# Mutating a nanobody against a molybdopterin synthase sulfur carrier subunit

The surface covered by the nanobody comprised a short helix with its preceding loop, several strands and the C-terminal tail, and it mixed hydrophobic side chains with charged and polar ones. It belonged to the molybdopterin synthase sulfur carrier subunit of a Vulcanimicrobiota bacterium, of which the sequence shown may be one domain.

Target sequence: MRRISSDEAHGFPPDVWYMLEPNMKVTVRFFASHREATGCASYGADVPHGACAADVLSQLCETFPRLQPLAHNAAFAINQTQVAPASPLHDGDELAVLPPMAGG

Starting nanobody: QVQLQESGGGLVQAGGSLRLSCAASGSTSLIEGMGWYRQAPGKQREFVAISLFRDTIYAGSVKGRFTISRDNAKNTVYLQMNSLEPEDTAVYYCNVLRNDVQYWGQGTQVTVSA

Folding the sequences together gives this model.
Amino acid sequence: MRRISSDEAHGFPPDVWYMLEPNMKVTVRFFASHREATGCASYGADVPHGACAADVLSQLCETFPRLQPLAHNAAFAINQTQVAPASPLHDGDELAVLPPMAGG
Amino acid sequence: QVQLQESGGGLVQAGGSLRLSCAASGSTSLIEGMGWYRQAPGKQREFVAISLFRDTIYAGSVKGRFTISRDNAKNTVYLQMNSLEPEDTAVYYCNVLRNDVQYWGQGTQVTVSA
Repeated sequence: MRRISSDEAHGFPPDVWYMLEPNMKVTVRFFASHREATGCASYGADVPHGACAADVLSQLCETFPRLQPLAHNAAFAINQTQVAPASPLHDGDELAVLPPMAGG
Repeated sequence: QVQLQESGGGLVQAGGSLRLSCAASGSTSLIEGMGWYRQAPGKQREFVAISLFRDTIYAGSVKGRFTISRDNAKNTVYLQMNSLEPEDTAVYYCNVLRNDVQYWGQGTQVTVSA
């Protein structure tokens, strides 16, 4: 549920909705097999506040079912820096979904 | 069927610079990405940087100090390494991503002395 601070919400009846920006906007970039699976190099995603890189990919698997087998081993970058899958995103970030990057 | 040859490694003092090169030969059509990994003694190989189409991606530890670039006509990737630190000492491996397959070079030693 989106929230307005209590100071800014005065005057609402007790059962009125709290309205916040529901999602943050991230640009997702796809490469290699992820690009084939989605049919696009770039995708604008609306994702819940607090989502991490792995959460975004999990959400995108619903939109692009062919990502499902590729999701477990994906690597990630946020704004051109490699990050762990649990790394948090912020509004306006660019998330790159990369093939597995294990060196062995 | 991709062969990779790295060059440009060596010994440098901390604060110095080196430029690595890697030329790809063989079946080089449709190379998706060219990049670099490194492995220090006793450590796992770690990602350094990659050029994917028009994007570049860096490990956080090298961003701002290293610059990757690519000459597609020569199928060659470069790594300009500035402000080198002793922690950058490692064997640097060229990596090519083609058809979801990674190809690896033999490696070139970079040693940064204090």

All structures and outcomes were computed, and none was measured in an assay. Residues were numbered sequentially along each chain, without an antibody numbering scheme. Every mutation was made in the nanobody, and each mutant was compared with the template, the best design up to that point.

## 1. Leu52→Ala

Leu52, in CDR2, rested against target Phe31. Its replacement by alanine was predicted to be severely damaging, and the starting design remained the template. No reliable binding pose emerged. A methyl group probably could not supply the hydrophobic contact that leucine had made with the ring.

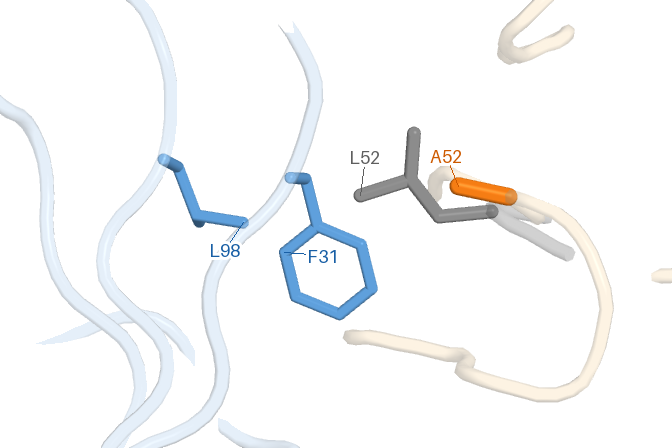
Leu52→Ala is overlaid on the earlier pose near target Phe31 and Leu98, with the old side chain gray, the new one orange and target residues blue. In every panel, a dashed line is a polar contact in that particular model; some don't hold up in repeat predictions, and the text doesn't count them.

## 2. Phe53→Trp

Phe53, also in CDR2, had no consistent contact with the target. The tryptophan mutant was about equal by the score and was not kept. Its larger ring reached Arg35 on the target helix, but this added contact brought no evident benefit.

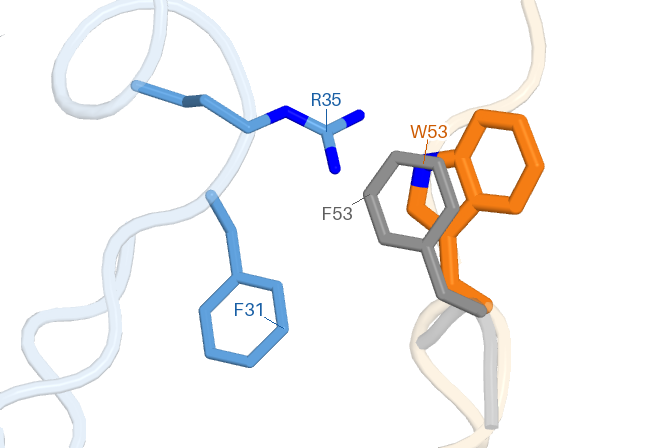
Phe53→Trp is shown with target Phe31 and Arg35.

## 3. Tyr58→Pro + Leu97→Gly

Tyr58 in CDR2 formed main-chain hydrogen bonds with the backbone of target Gln80 and Gln82, while Leu97 in CDR3 lay against target Pro99. The double mutant underperformed badly in silico and was discarded. It could not be placed with confidence. Proline lacks a backbone NH and glycine lacks a side chain, so either change might have been responsible.

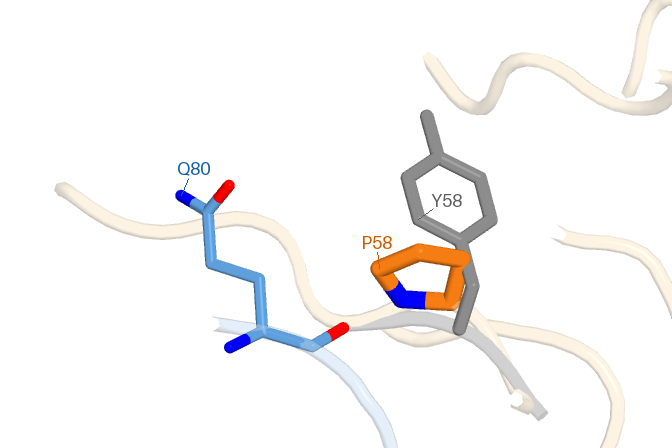
Tyr58→Pro is superimposed on the earlier pose beside target Gln80.

## 4. Glu32→Gln

Glu32, in CDR1, touched target Ala32. The glutamine mutant was far inferior by the score, leaving the template unchanged. Its pose was uncertain. Since the two side chains are nearly the same size, the lost negative charge may have mattered, although the contact with alanine did not explain why.

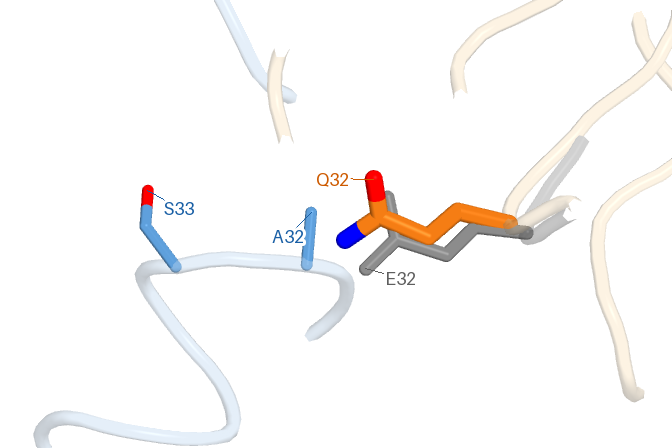
Glu32→Gln is overlaid on the earlier pose near target Ala32 and Ser33.

## 5. Phe53→Asp

Aspartate was substituted for Phe53, which had made no lasting target contact. The mutation was predicted to stabilize the complex greatly, and this mutant became the template. Asp53 formed a salt bridge with target Arg35. Tryptophan had reached the same arginine without benefit, suggesting that complementary charge counted for more here than bulk.

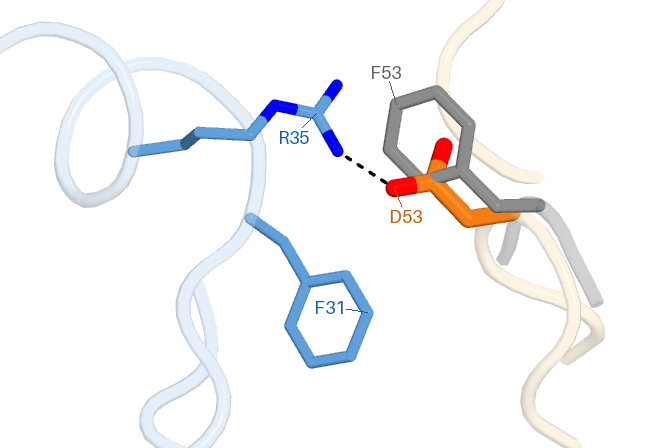
Phe53→Asp is shown with target Phe31 and Arg35.

## 6. Tyr58→Arg

Tyr58 paired with target Gln80 and Gln82 through its backbone. Arginine was predicted to be tolerated, with no gain, and was not adopted. The pairing survived, as expected of an interaction between main-chain atoms. Framework Lys63 lost its hydrogen bonds to target Asn79 and Thr81, apparently at little net cost.

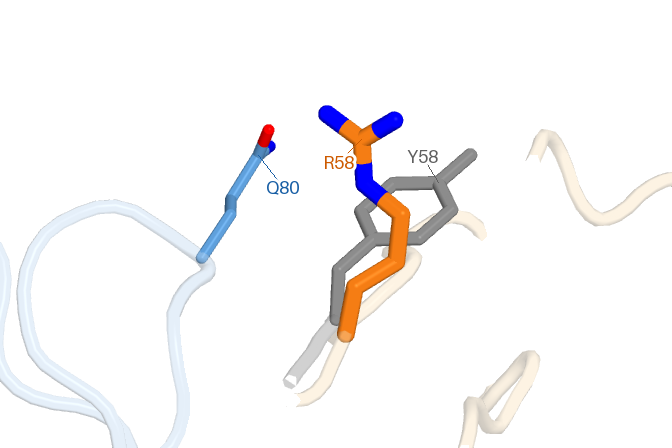
Tyr58→Arg is shown beside target Gln80.

## 7. Asp100→Gln

In the template, CDR3 residue Asp100 only grazed target Ala32 and Ser33. The glutamine mutant performed comparably in silico, so aspartate stayed. Gln100 brushed target Ser33, and framework Tyr37 lost contact with target Ala102. Position 100 seemed too loosely engaged for its charge to matter much.

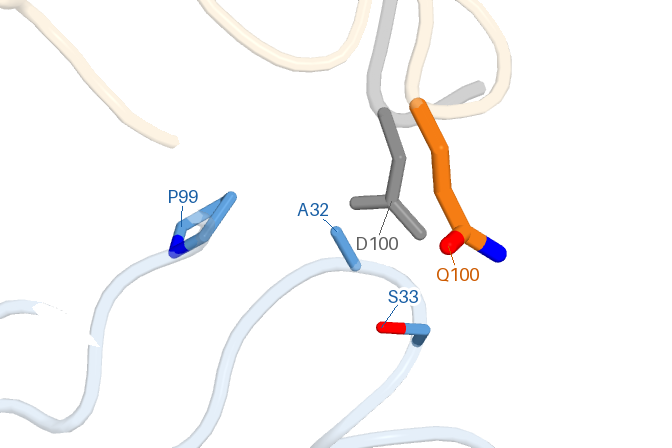
Asp100→Gln is shown with target Ala32, Ser33 and Pro99.

## 8. Asp55→Glu + Ile57→Leu

Both positions lay in CDR2. Asp55 formed a salt bridge with target Arg29, touched Phe31 and sat near the like-charged Glu94, while Ile57 nestled against target Ala77, Gln80 and Leu98. Together the mutations were predicted to destabilize the complex strongly, and neither was retained.

Glu55 kept the salt bridge and the acidic neighbor but lost target Phe31, and Leu57 lost target Ala77. Side-chain length or branching thus appeared important even with charge and hydrophobicity conserved, though the two effects could not be separated.

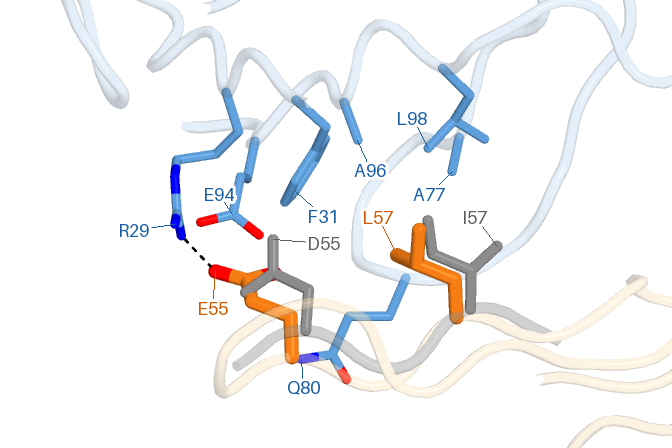
Asp55→Glu + Ile57→Leu is shown with target Arg29, Phe31, Ala77, Gln80, Glu94 and Leu98.

## 9. Tyr58→Ala + Leu97→Asn

Tyr58 supplied backbone pairing, and Leu97 covered target Pro99. This mutant was inferior by the score and was set aside. Ala58 preserved the hydrogen bonds to target Gln80 and Gln82, whereas the polar Asn97 made no persistent contact. Loss of the packing on proline was the likelier cause, but it was not tested in isolation here.

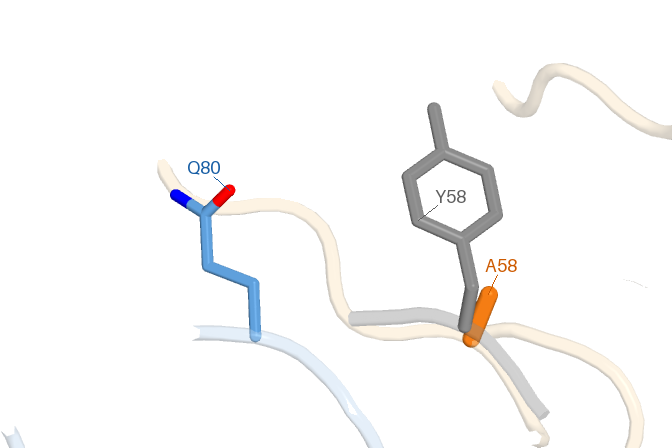
Tyr58→Ala is shown beside target Gln80.

## 10. Asp53→Pro + Gln102→Glu

Asp53 was paired with target Arg35, and Gln102 in CDR3 lightly touched Pro100 and Ala102 of the target tail. The combination was predicted to be damaging, and the template stood.

Pro53 only skimmed target Arg29 and Phe31. Glu102 lay against target Met101 and hydrogen-bonded to the backbone of Ala102, while Asp55 gained a hydrogen bond to target Gln80. These additions probably failed to offset the missing salt bridge.

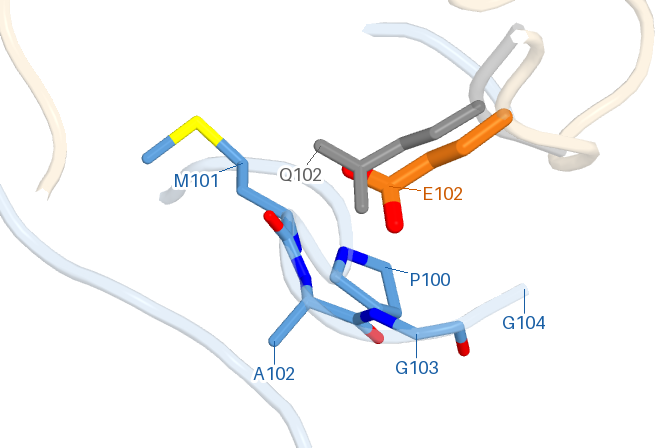
Gln102→Glu is shown with the target tail from Pro100 to Gly104.

## 11. Ile50→Val + Leu52→Gln

In CDR2, Ile50 had no regular target contact, whereas Leu52 leaned on target Phe31. The mutant fell far below the template in silico and was dropped. No dependable pose was obtained. A polar amide was plausibly a poor partner for the phenyl ring, although an effect of valine could not be excluded.

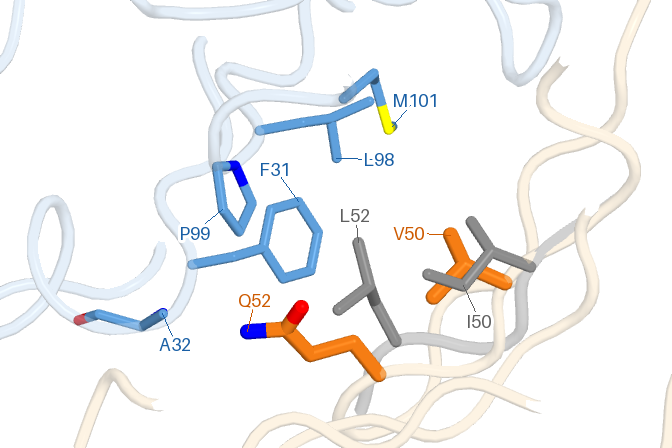
Ile50→Val + Leu52→Gln is shown near target Phe31, Ala32, Leu98, Pro99 and Met101.

## 12. Leu52→Tyr + Asp53→Met

These mutations replaced the neighboring partners of target Phe31 and Arg35. A large destabilization of the complex was predicted, and neither was carried forward. Tyr52 spread across target Phe31, Leu98 and Pro99, but Met53 scarcely reached Arg35. The wider contact did not make up for the lost salt bridge, and the bulky ring may itself have fitted poorly.

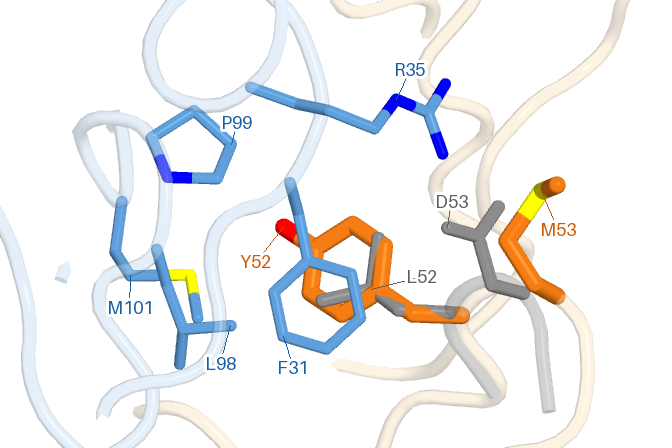
Leu52→Tyr + Asp53→Met is shown with target Phe31, Arg35, Leu98, Pro99 and Met101.

## 13. Leu52→Ala

Leu52, the partner of target Phe31, was again shortened, now in the template containing Asp53. By the score the mutant was far inferior, and leucine was retained.

This time a pose was obtained. Ala52 still touched target Phe31, Asp53 gained a salt bridge to target Arg29, and Tyr37 lost target Ala102. Merely reaching the ring seemed insufficient, probably because leucine covered more of it.

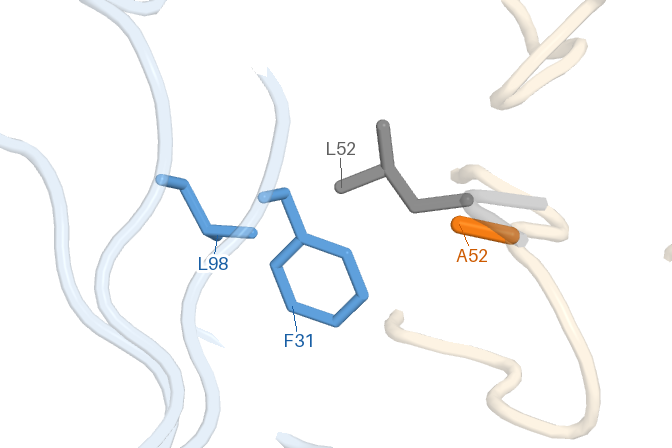
Leu52→Ala is shown with target Phe31 and Leu98.

## 14. Ile57→Arg

Ile57 sat against target Ala77, Gln80 and Leu98. Arginine was predicted to be highly damaging and was rejected. The mutant had no well-defined pose. A long, charged side chain was presumably hard to accommodate on a largely nonpolar patch that had suited a compact, branched one.

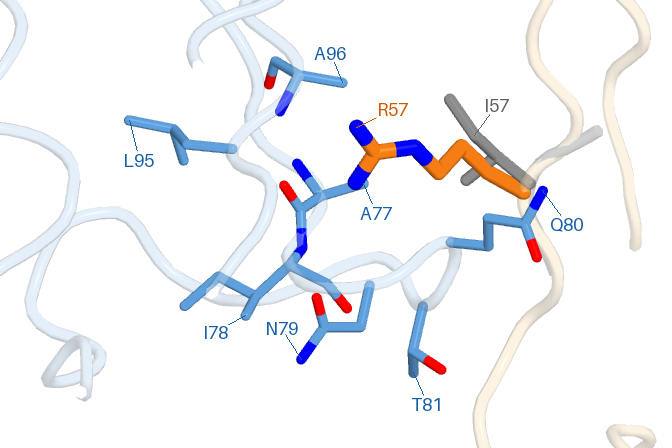
Ile57→Arg is overlaid on the earlier pose near target Ala77 to Thr81, Leu95 and Ala96.

## 15. Leu97→Glu

Leu97 lay on the ring of target Pro99. The glutamate mutant underperformed in silico, so the template was unchanged. Glu97 maintained the contact, but proline offered no charge to complement a carboxylate. As with the mutant containing Asn97, the result suggested a preference for a more hydrophobic side chain.

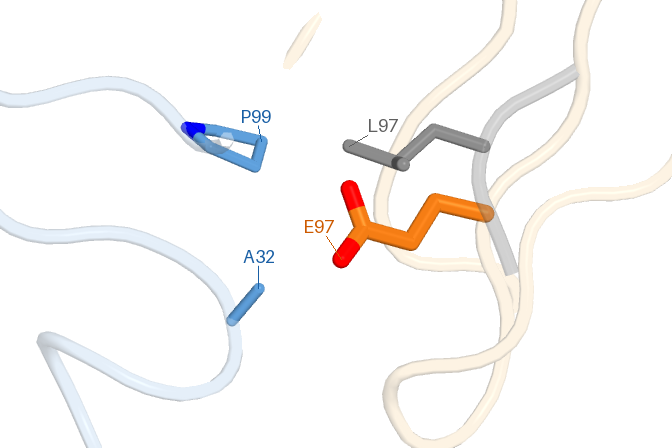
Leu97→Glu is shown with target Ala32 and Pro99.

## 16. Leu52→Gly + Tyr58→Ile

Leu52 contacted target Phe31, and Tyr58 bonded to the backbone of target Gln80 and Gln82. The pair was predicted to destabilize the complex severely and was not kept. The pose could not be established. Because alanine alone at position 52 had been so costly, glycine could account for the result, leaving the effect of Ile58 unknown.

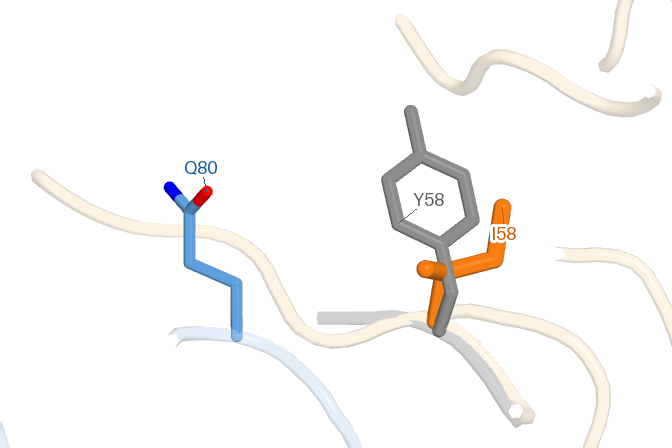
Tyr58→Ile is superimposed on the earlier pose beside target Gln80.

## 17. Asp53→Met

Asp53, the salt-bridge partner of target Arg35, was now changed to methionine alone. The mutant was inferior by the score, and aspartate remained. Met53 lost the bridge and made only a glancing contact with target Arg29, supporting the value of the charge pair. The decline was smaller than in mutant 12, implying that Tyr52 had added to the damage there.

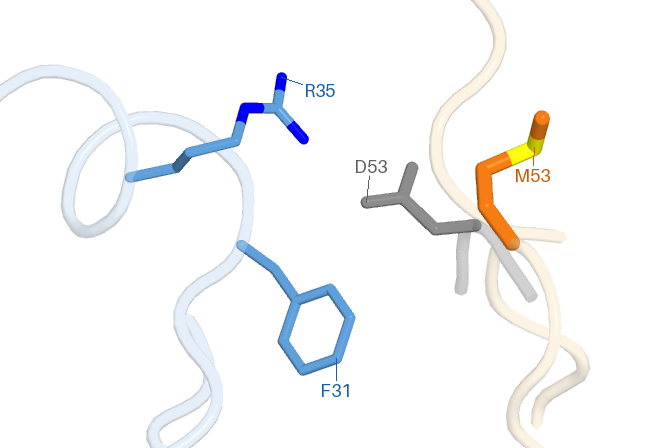
Asp53→Met is shown with target Phe31 and Arg35.

## 18. Glu32→Asp

Glu32, which abutted target Ala32, was shortened by a methylene group. The mutation was predicted to be advantageous and entered the template. Asp32 touched the same alanine, so the contacts did not explain the gain. Taken with the glutamine mutant, it suggested that this position favored a negative charge on a short side chain.

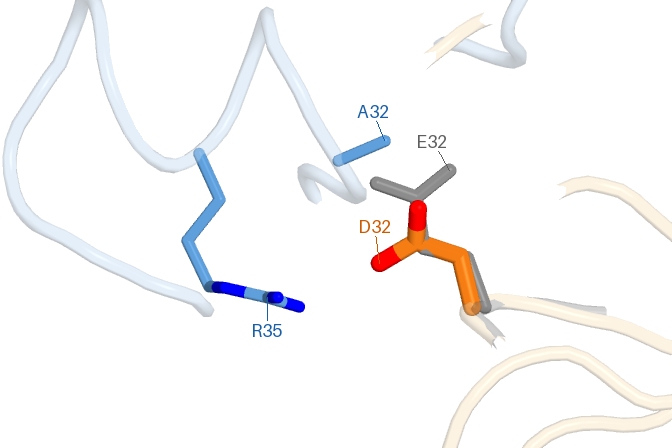
Glu32→Asp is shown with target Ala32 and Arg35.

## 19. Leu97→Tyr + Gln102→His

In CDR3, Leu97 rested on target Pro99, while Gln102 made only faint contact with target Pro100 and Ala102. The double mutant outperformed the template in silico and replaced it.

Tyr97 kept the contact with target Pro99, and His102 hydrogen-bonded to the backbone of target Pro100 while lying against Ala102. Elsewhere, Tyr37 gained a hydrogen bond to the backbone of target Ala102, Leu52 reached target Pro99, and Asp100 bonded to target Ser33. Aromatic rings often pack well on proline, and the tail appeared more fully engaged, but neither mutation could be credited alone.

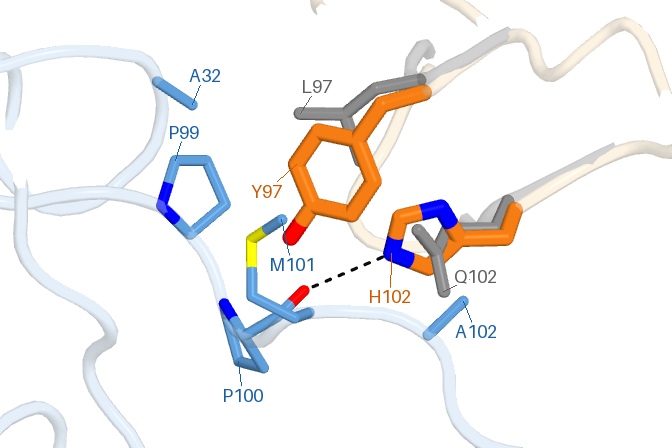
Leu97→Tyr + Gln102→His is shown with target Ala32 and Pro99 to Ala102.

## The final design

Mutant 19 was the best design overall, carrying Glu32→Asp + Phe53→Asp + Leu97→Tyr + Gln102→His. It was far superior to the starting nanobody by the score, and its interface was predicted with confidence.

Final nanobody: QVQLQESGGGLVQAGGSLRLSCAASGSTSLIDGMGWYRQAPGKQREFVAISLDRDTIYAGSVKGRFTISRDNAKNTVYLQMNSLEPEDTAVYYCNVYRNDVHYWGQGTQVTVSA

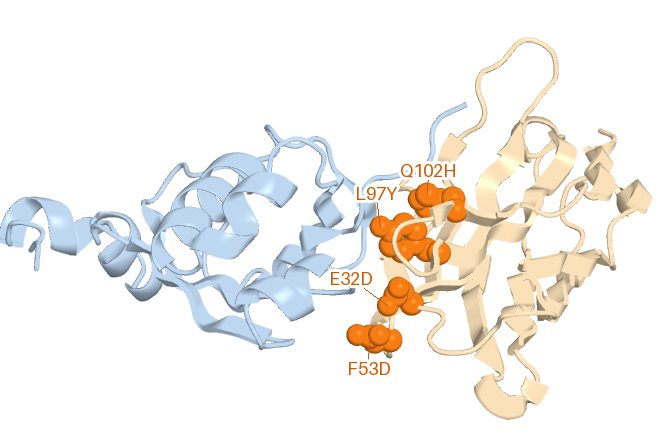
The final complex is shown with the target pale blue, the nanobody pale orange and the side chains that differ from the start as orange spheres.

## What the predictions favored on this target

CDR2 carried much of the modelled interface. The predictions favored hydrophobic side chains of closely fitting shape, with Leu52 on target Phe31 and Ile57 against target Ala77 and Leu98. Beside them, the acidic Asp53 and Asp55 paired with target Arg35 and Arg29. Position 58 contributed through its backbone and accepted arginine in place of tyrosine.

In CDR1, aspartate was preferred at position 32. The target tail was best served by Tyr97 on its Pro99 together with His102 bonding to its backbone, supported by framework Tyr37, Phe47 and Trp104.

The changes to avoid, according to the predictions, were shrinking Leu52, removing the charge at position 32 or 53, and placing arginine at 57 or glutamate at 97. Proline at 58, glutamine at 52 and the Glu55 and Leu57 pair were also suspect, although they appeared only in double mutants.